# Side-chain chemistry at a helical site on MobI(A/C)

The site on the conjugative transfer protein MobI(A/C) from Celeribacter poses a mixed chemical problem. Its helices display aliphatic and aromatic side chains beside arginines and other polar groups, so a binder has to cover nonpolar surface while leaving nearby charges paired or in water.

Target sequence: MSEHETRKKYITFEDLAYGYEDYLKRNFIHIESVLIEHAETLHGQAIDHLSIYRSRDLPAVNLGIVLRIRNDTLGPRIDWVRFKGKSRVRDGLRFTPTEPIKARGKYQYNSNIFQKFPDDIRVPLIKIEQQLAVIRFRTARLAALRDLCRQKSTYLPKE

Starting minibinder, 94 residues: MIEELREFVEEYRDELTEEQKAIALAMLLVGLLNLFIKGDEDFEELAEFVAEQARELGNEEAVKIVEEMVEGFKENPDDEVFEEFRRFAESIKD

The two are predicted to dock like this:
């Protein structure tokens, strides 16, 4: 079939009646998955850099990163943390309690949380945090759109 | 496609009911957010169009969402960071 004979898909009045709910749902799911997958990639990269530093015979820097993905909330939650005290055993599992670092802004941590690292660790971690800040901002935009179009406004399908 | 939806709204503006305009606005907002995530060059032009549709409906929340995306789009200062988002978003199929 030649390009001249291929019909371009057009939006119709029927799409507003029948197609819009599926369109919105599919795009919402896609956008959220992009944000989650990028956050997972960045989390792994941050862990790799922290592990490289810990493999050196240098003073410990008390910094970790936690990624949470919850079934009932929108998008990824990414926090930089400090470890609180010694490792513990609870229910047969070893873990170290963490305490969240308070972010300076709504979406971004102050880069001084990385200041004790040498440049070959510090610079990549700063760039990772910059990208995480963009993810946090974009997740907030997705949440605002969901709230706008929810059960109360009837523009999006429920759940 | 958001471009096809914009063309539809522009062509049939006087024939759409208020409810149909609200549905089209929701679809435009989601499409615009997708362009925002991808860092698409067409984002700013389409953002202006979508804000106009929201204002015509008196939907102040939609206007605010668009304005916040525009502000964030211009305030993402590192082209390298923005490019990384664009490449990553393109690696995931619709």
């Amino acid at each position: 079939m030649s390009e001249h004979e291929t019909r371009k898909k057009y939006i119709t009045f029927e799409d507003l009646a029948y197609g819009y709910e599926d369109y919105l749902k599919r795009n919402f799911i896609h956008i959220e998955s992009v944000l989650i997958e990028h956050a997972e990639t960045l989390h792994g990269q941050a862990i790799d850099h922290l592990s490289i530093y810990r493999s050196r015979d240098l003073p410990a820097v008390n910094l970790g990163i936690v990624l949470r993905i919850r079934n009932d909330t929108l998008g990824p939650r990414i926090d930089w943390v400090r470890f609180k005290g010694k490792s513990r055993v609870r229910d047969g599992l070893r873990f170290t309690p963490t305490e969240p670092i308070k972010a300076r802004g709504k979406y971004q941590y102050n880069s001084n949380i990385f200041q004790k690292f040498p440049d070959d660790i510090r610079v990549p971690l700063i760039k990772i945090e910059q990208q995480l800040a963009v993810i946090r901002f974009r997740t907030a935009r997705l949440a605002a759109l969901r709230d706008l179009c929810r059960q109360k406004s009837t523009y999006l399908p429920k759940e | 496609m958001i471009e096809e939806l914009r063309e539809f709204v522009e062509e049939y503006r006087d024939e759409l009911t208020e409810e149909q305009k609200a549905i089209a606005l929701a679809m435009l907002l989601v499409g615009l957010l997708n362009l925002f995530i991808k860092g698409d060059e067409d984002f700013e032009e389409l953002a202006e169009f979508v804000a106009e549709q929201a204002r015509e409906l008196g939907n102040e929340e939609a206007v605010k969402i668009v304005e916040e995306m525009v502000e964030g789009f211009k305030e993402n200062p590192d082209d390298e960071v923005f490019e990384e988002f664009r490449r990553f978003a393109e690696s995931i199929k619709d």

All structures and outcomes here are computed predictions of the interface, untested by experiment. Binder helix 2 runs along the site, helix 1 meets the target's N-terminal region, and helices 4 and 5 add flanking contacts. Each design is made from the running best and compared with it.

## The F13 patch and the R138 flank of the target

Design 1 introduces Y12→H and E83→D, and predicted affinity increases. Histidine in binder helix 1 rests against target F13 as tyrosine did, offering a smaller, more polar ring. Binder position 83 has no stable target contact with either acid, and binder I37 loses touch with target L35. These contacts do not explain the gain. Both substitutions carry forward.

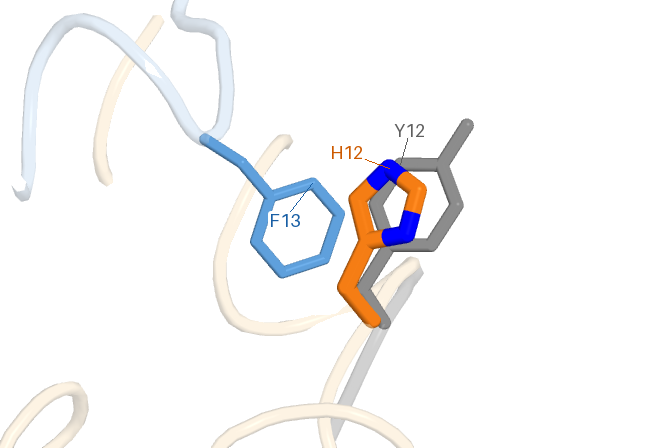
Binder Y12→H beside target F13, with the old side chain in gray, the new one in orange and the target residue in blue. The close-ups each come from a single predicted structure, whose polar contacts are dashed; the text counts only contacts that most of the models share.

With F36→Y and E75→K, design 2 has a positive predicted effect. Binder Y36, in helix 2, keeps the phenylalanine's contacts with target F137 and R138, and its hydroxyl may suit this partly charged setting. Binder position 75 stays off the interface, although reversing its charge could matter at a distance. Neither can be credited alone, and both join the running best.

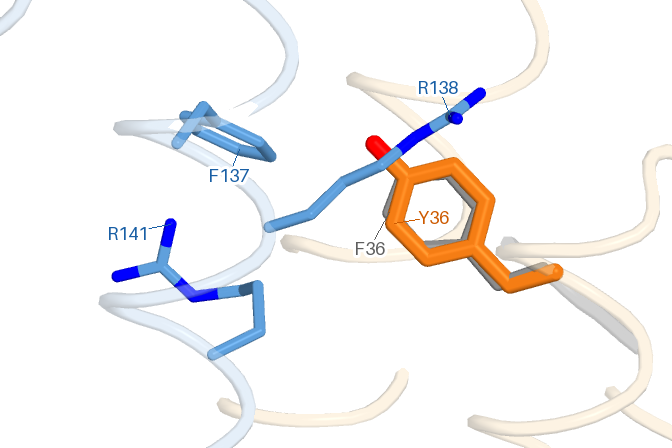
Binder F36→Y with target F137, R138 and R141.

Design 3 combines L16→A and F88→Y, and predicted affinity decreases. Alanine in the binder loop still reaches target F13 but presumably covers less of the ring, and binder Q20 loses target L16. Neither aromatic residue at binder position 88 holds a steady contact. Design 2 remains the running best.

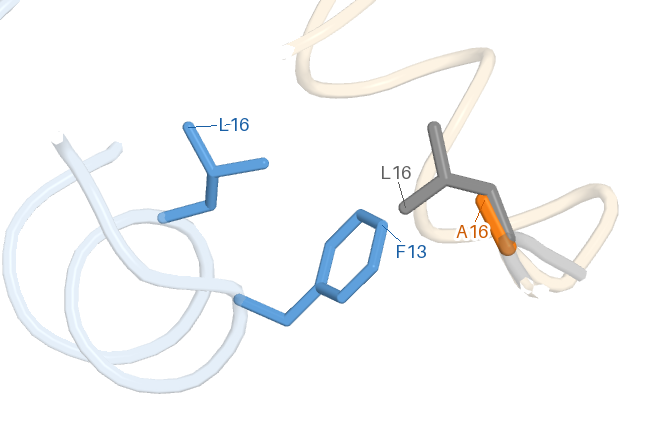
Binder L16→A near target F13 and L16.

## The central nonpolar surface and its neighbors

For V30→A and F85→I in design 4, the predicted effect is strongly negative. Binder V30 sits among target L24, N27, F28 and L145, whereas alanine reaches neither leucine. Binder I85 keeps target H38 and adds Q131 and V134. A cavity beside helix 2 may outweigh those peripheral additions, and the pair is dropped.

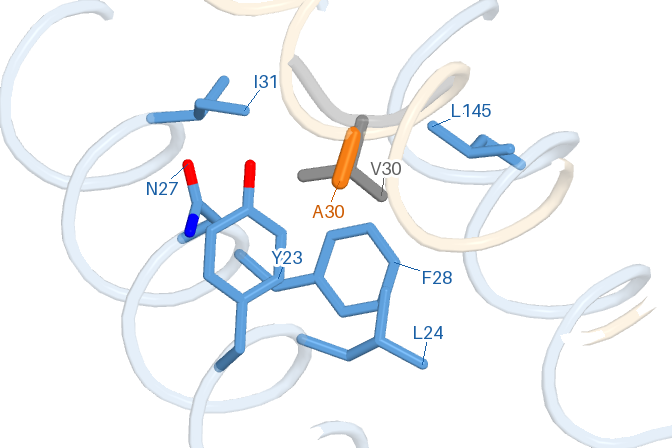
Binder V30→A among target L24, N27, F28 and L145.

Design 5 carries L16→W and I65→M, and predicted affinity decreases sharply. Tryptophan retains target F13, while methionine in helix 4 adds target L145 to the existing A144 and L148 contacts. However, binder H12, Q20 and A26 lose target F13, L16 and L24, respectively, suggesting that the new side chains disturb the surrounding fit. Neither is kept.

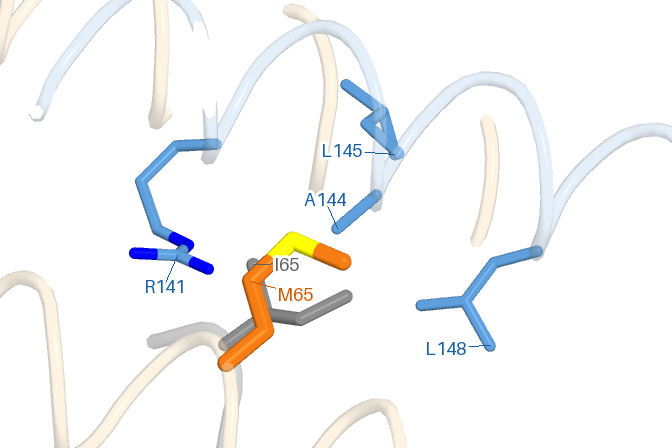
Binder I65→M facing target A144, L145 and L148.

In design 6, I23→E and E84→L have a large negative predicted effect. No reliable binding arrangement emerges, and the pair is discarded. In the running best, binder I23 lies against target L16 and Y20, while binder E84 has no lasting contact. The cost of burying a carboxylate against that nonpolar surface is a plausible cause.

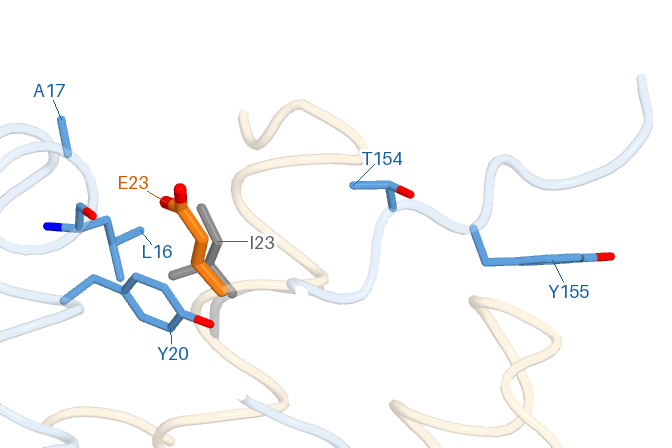
The site of binder I23→E, with target L16, A17 and Y20.

Design 7 pairs M27→V with E68→K, and predicted affinity decreases greatly. The complex cannot be modelled with confidence, leaving only the old contacts to interpret. Binder M27 lies along target Y20 and Y23, and binder E68 forms a salt bridge with target R141. Valine has less reach and lysine may repel the arginine, so either could contribute.

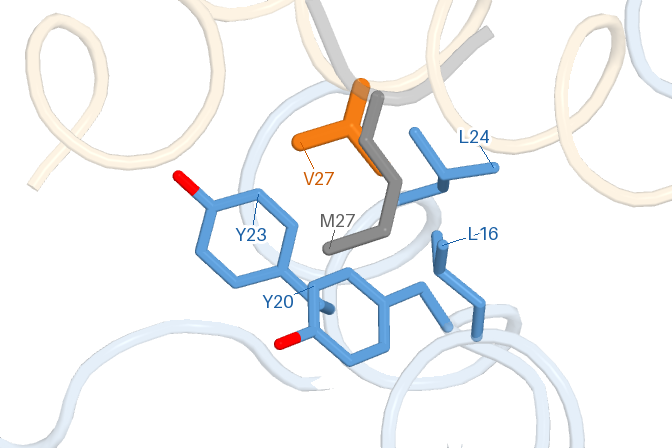
The site of binder M27→V, with target Y20 and Y23.

When M27→V accompanies N34→F in design 8, the predicted effect is again strongly negative. The binder's placement is uncertain here too. Binder N34 ordinarily touches target I31, where a phenyl ring may be too bulky, but the shared valine could also be responsible. The running best is still design 2.

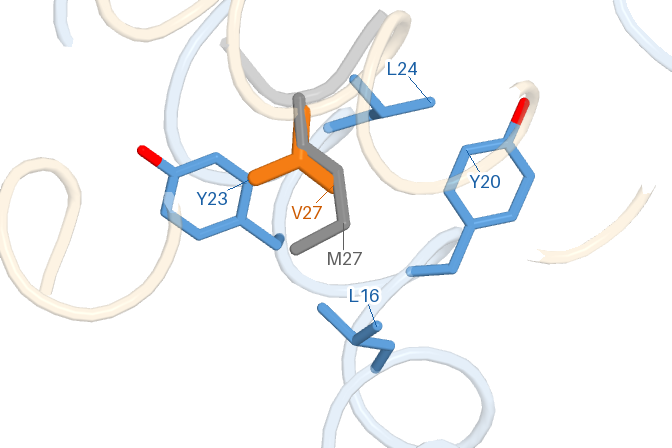
Binder M27→V in relation to target L16, Y20, Y23 and L24.

## The rim of the site

Design 9 makes E4→M and I37→Y, and predicted affinity decreases steeply. Methionine in helix 1 keeps target K9 and adds I11, but removes a negative charge near the lysine. Tyrosine in helix 2 exchanges target I31 for V34 and gains hydrogen bonds with target H38 and R138. These bonds may not repay the altered packing and charge, and neither substitution is retained.

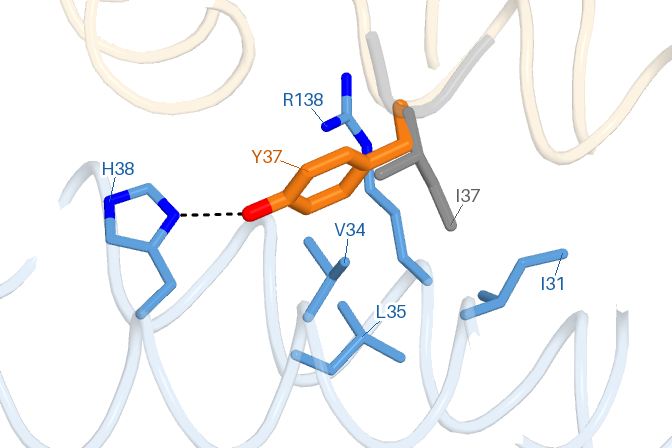
Binder I37→Y among target I31, V34, L35, H38 and R138.

E61→A and F88→L, in design 10, leave predicted affinity essentially unchanged. Alanine in helix 4 only grazes target L148, which the glutamate contacted more fully. Leucine in helix 5 brushes target E37, where phenylalanine had no stable partner. Both positions appear tolerant of these changes, but the running best stays as it is.

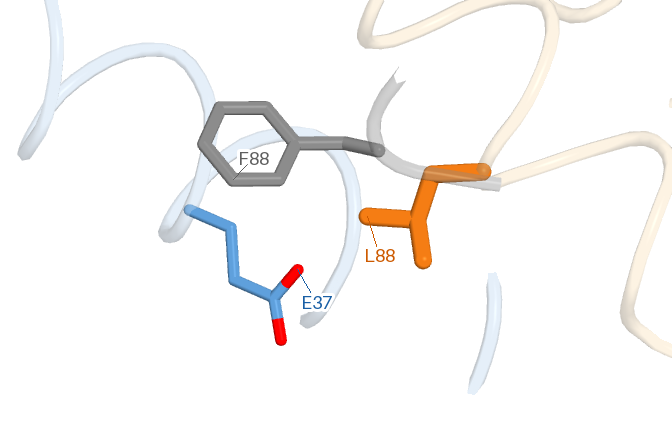
Binder F88→L near target E37, with the old binder superimposed on the new pose.

Design 11 brings E19→D and A22→V, with a negative predicted effect. The shorter acid gives up faint contacts with target T154 and Y155, while valine meets Y155 as alanine did. Both new residues favor helices less than those they replace, which may weaken binder helix 2. The pair is set aside.

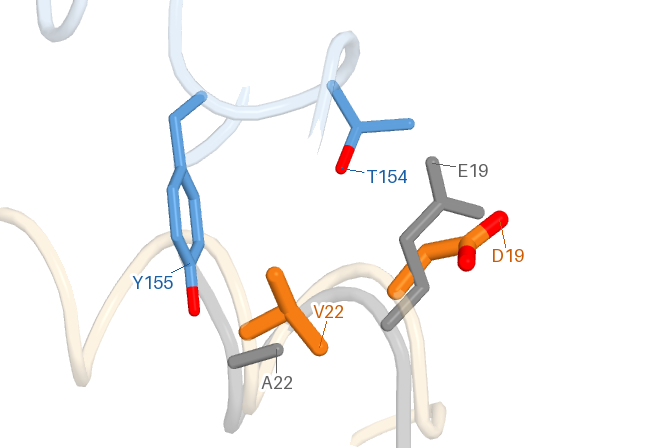
Binder A22→V and E19→D opposite target T154 and Y155.

## Binder helix 2 and the flanking helices

In design 12, M27→V comes with V81→W, and predicted affinity decreases markedly. Valine still touches target Y23 but loses Y20 and the backbone hydrogen bond to Y23. Tryptophan, despite its size, only skims target Q131, which binder V81 contacted. Every design containing M27→V fares much worse, suggesting that methionine's reach matters, although the substitution is never tested alone.

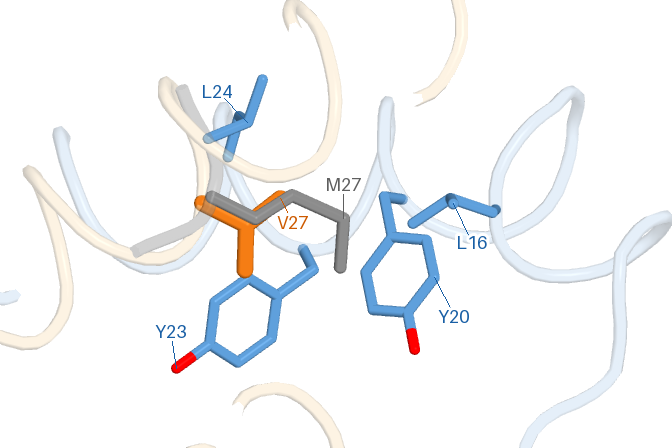
Binder M27→V beside the rings of target Y20 and Y23.

Design 13 joins V30→L to E68→W, and the predicted effect is strongly negative. No dependable model of the complex results. Leucine may overfill the space between target L24, F28 and L145, and tryptophan cannot form the salt bridge to target R141. Together with design 4, this suggests a narrow size preference at binder position 30.

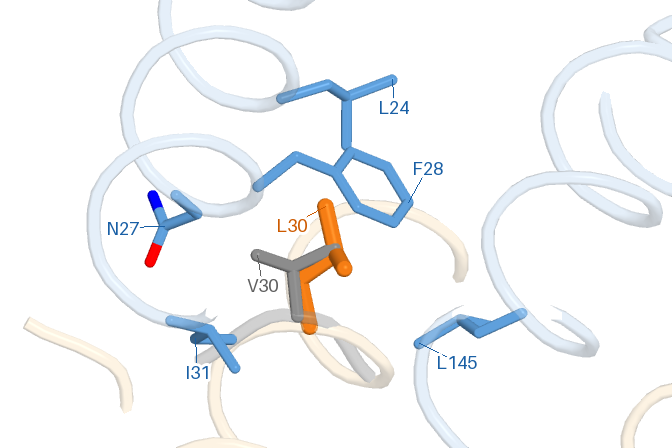
The site of binder V30→L, with target L24, N27, F28, I31 and L145.

With L33→V and E68→D in design 14, predicted affinity decreases substantially. The binding geometry is again unresolved. Binder L33 normally spans target I31, R141 and L142, and valine may fall short of them. Aspartate preserves the charge at binder position 68 but may not reach target R141. Design 2 continues as the running best.

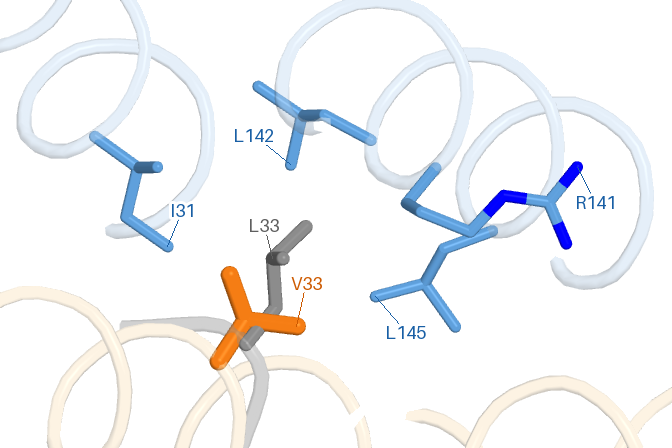
The site of binder L33→V, with target I31, R141, L142 and L145.

Design 15 contains L33→Y and N59→Q, and its predicted effect is heavily negative. Tyrosine keeps the leucine's partners, adds target R138 and L145, and hydrogen-bonds to the R138 backbone. The loop glutamine shifts a faint contact from target L148 to T154 and Y155. Meanwhile, binder N34 loses target I31 and binder M69 loses target R141, so the ring may wedge its neighbors away. Neither substitution is kept.

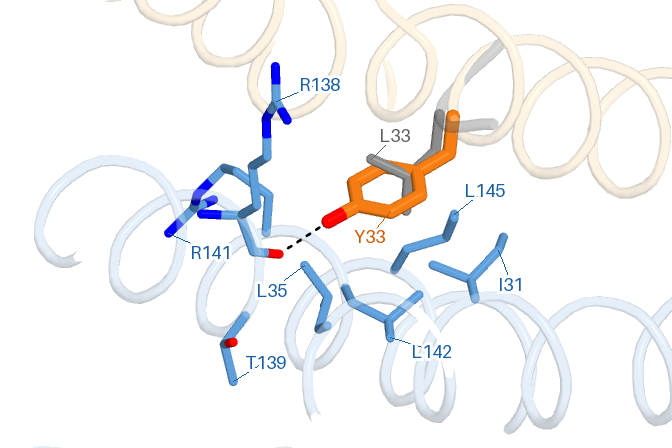
Binder L33→Y among target I31, R138, R141, L142 and L145.

For L16→Y and F85→Y in design 16, predicted affinity decreases. Binder Y16 leaves target F13 and only grazes target L16, while binder Y85 moves from target H38 to V34. Binder F8 and H12 also lose target F13, so uncovering that ring may account for the decline. The pair is not carried forward.

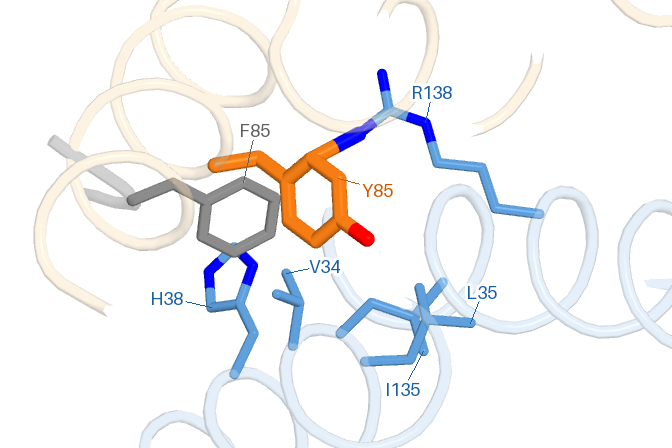
Binder F85→Y near target V34, H38 and R138.

## The interface as a whole

Design 2 is the overall best. It carries Y12→H, F36→Y, E75→K and E83→D, its interface is confidently modelled, and its predicted affinity increases greatly over the start.

Final sequence: MIEELREFVEEHRDELTEEQKAIALAMLLVGLLNLYIKGDEDFEELAEFVAEQARELGNEEAVKIVEEMVEGFKKNPDDEVFDEFRRFAESIKD

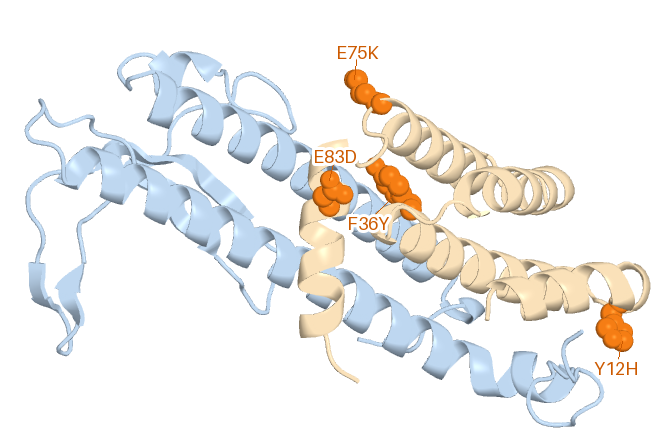
The final complex, with the target in pale blue, the binder in pale orange and side chains that differ from the start as orange spheres.

The predictions favor a closely fitted nonpolar face on binder helix 2, although paired substitutions make each positional preference an inference. Binder I23 supplies an aliphatic group for target L16 and Y20, and M27 a long, flexible chain for target Y20 and Y23. Binder V30, L33 and I37 continue the face with branched aliphatic side chains, and at positions 30 and 33 both smaller and larger replacements accompany large predicted losses.

Around this face, the favored binder covers target F13 with F8, H12 and a medium-sized L16, places Y36 beside target F137 and R138, and sets I65 against target A144 and L148. It keeps a glutamate at position 68 to pair with target R141, while binder positions 61 and 88 appear more permissive. The predictions argue against charge at binder position 23, a shorter chain at 27, and bulky rings at 16, 33 or 37, even where a ring adds contacts or hydrogen bonds.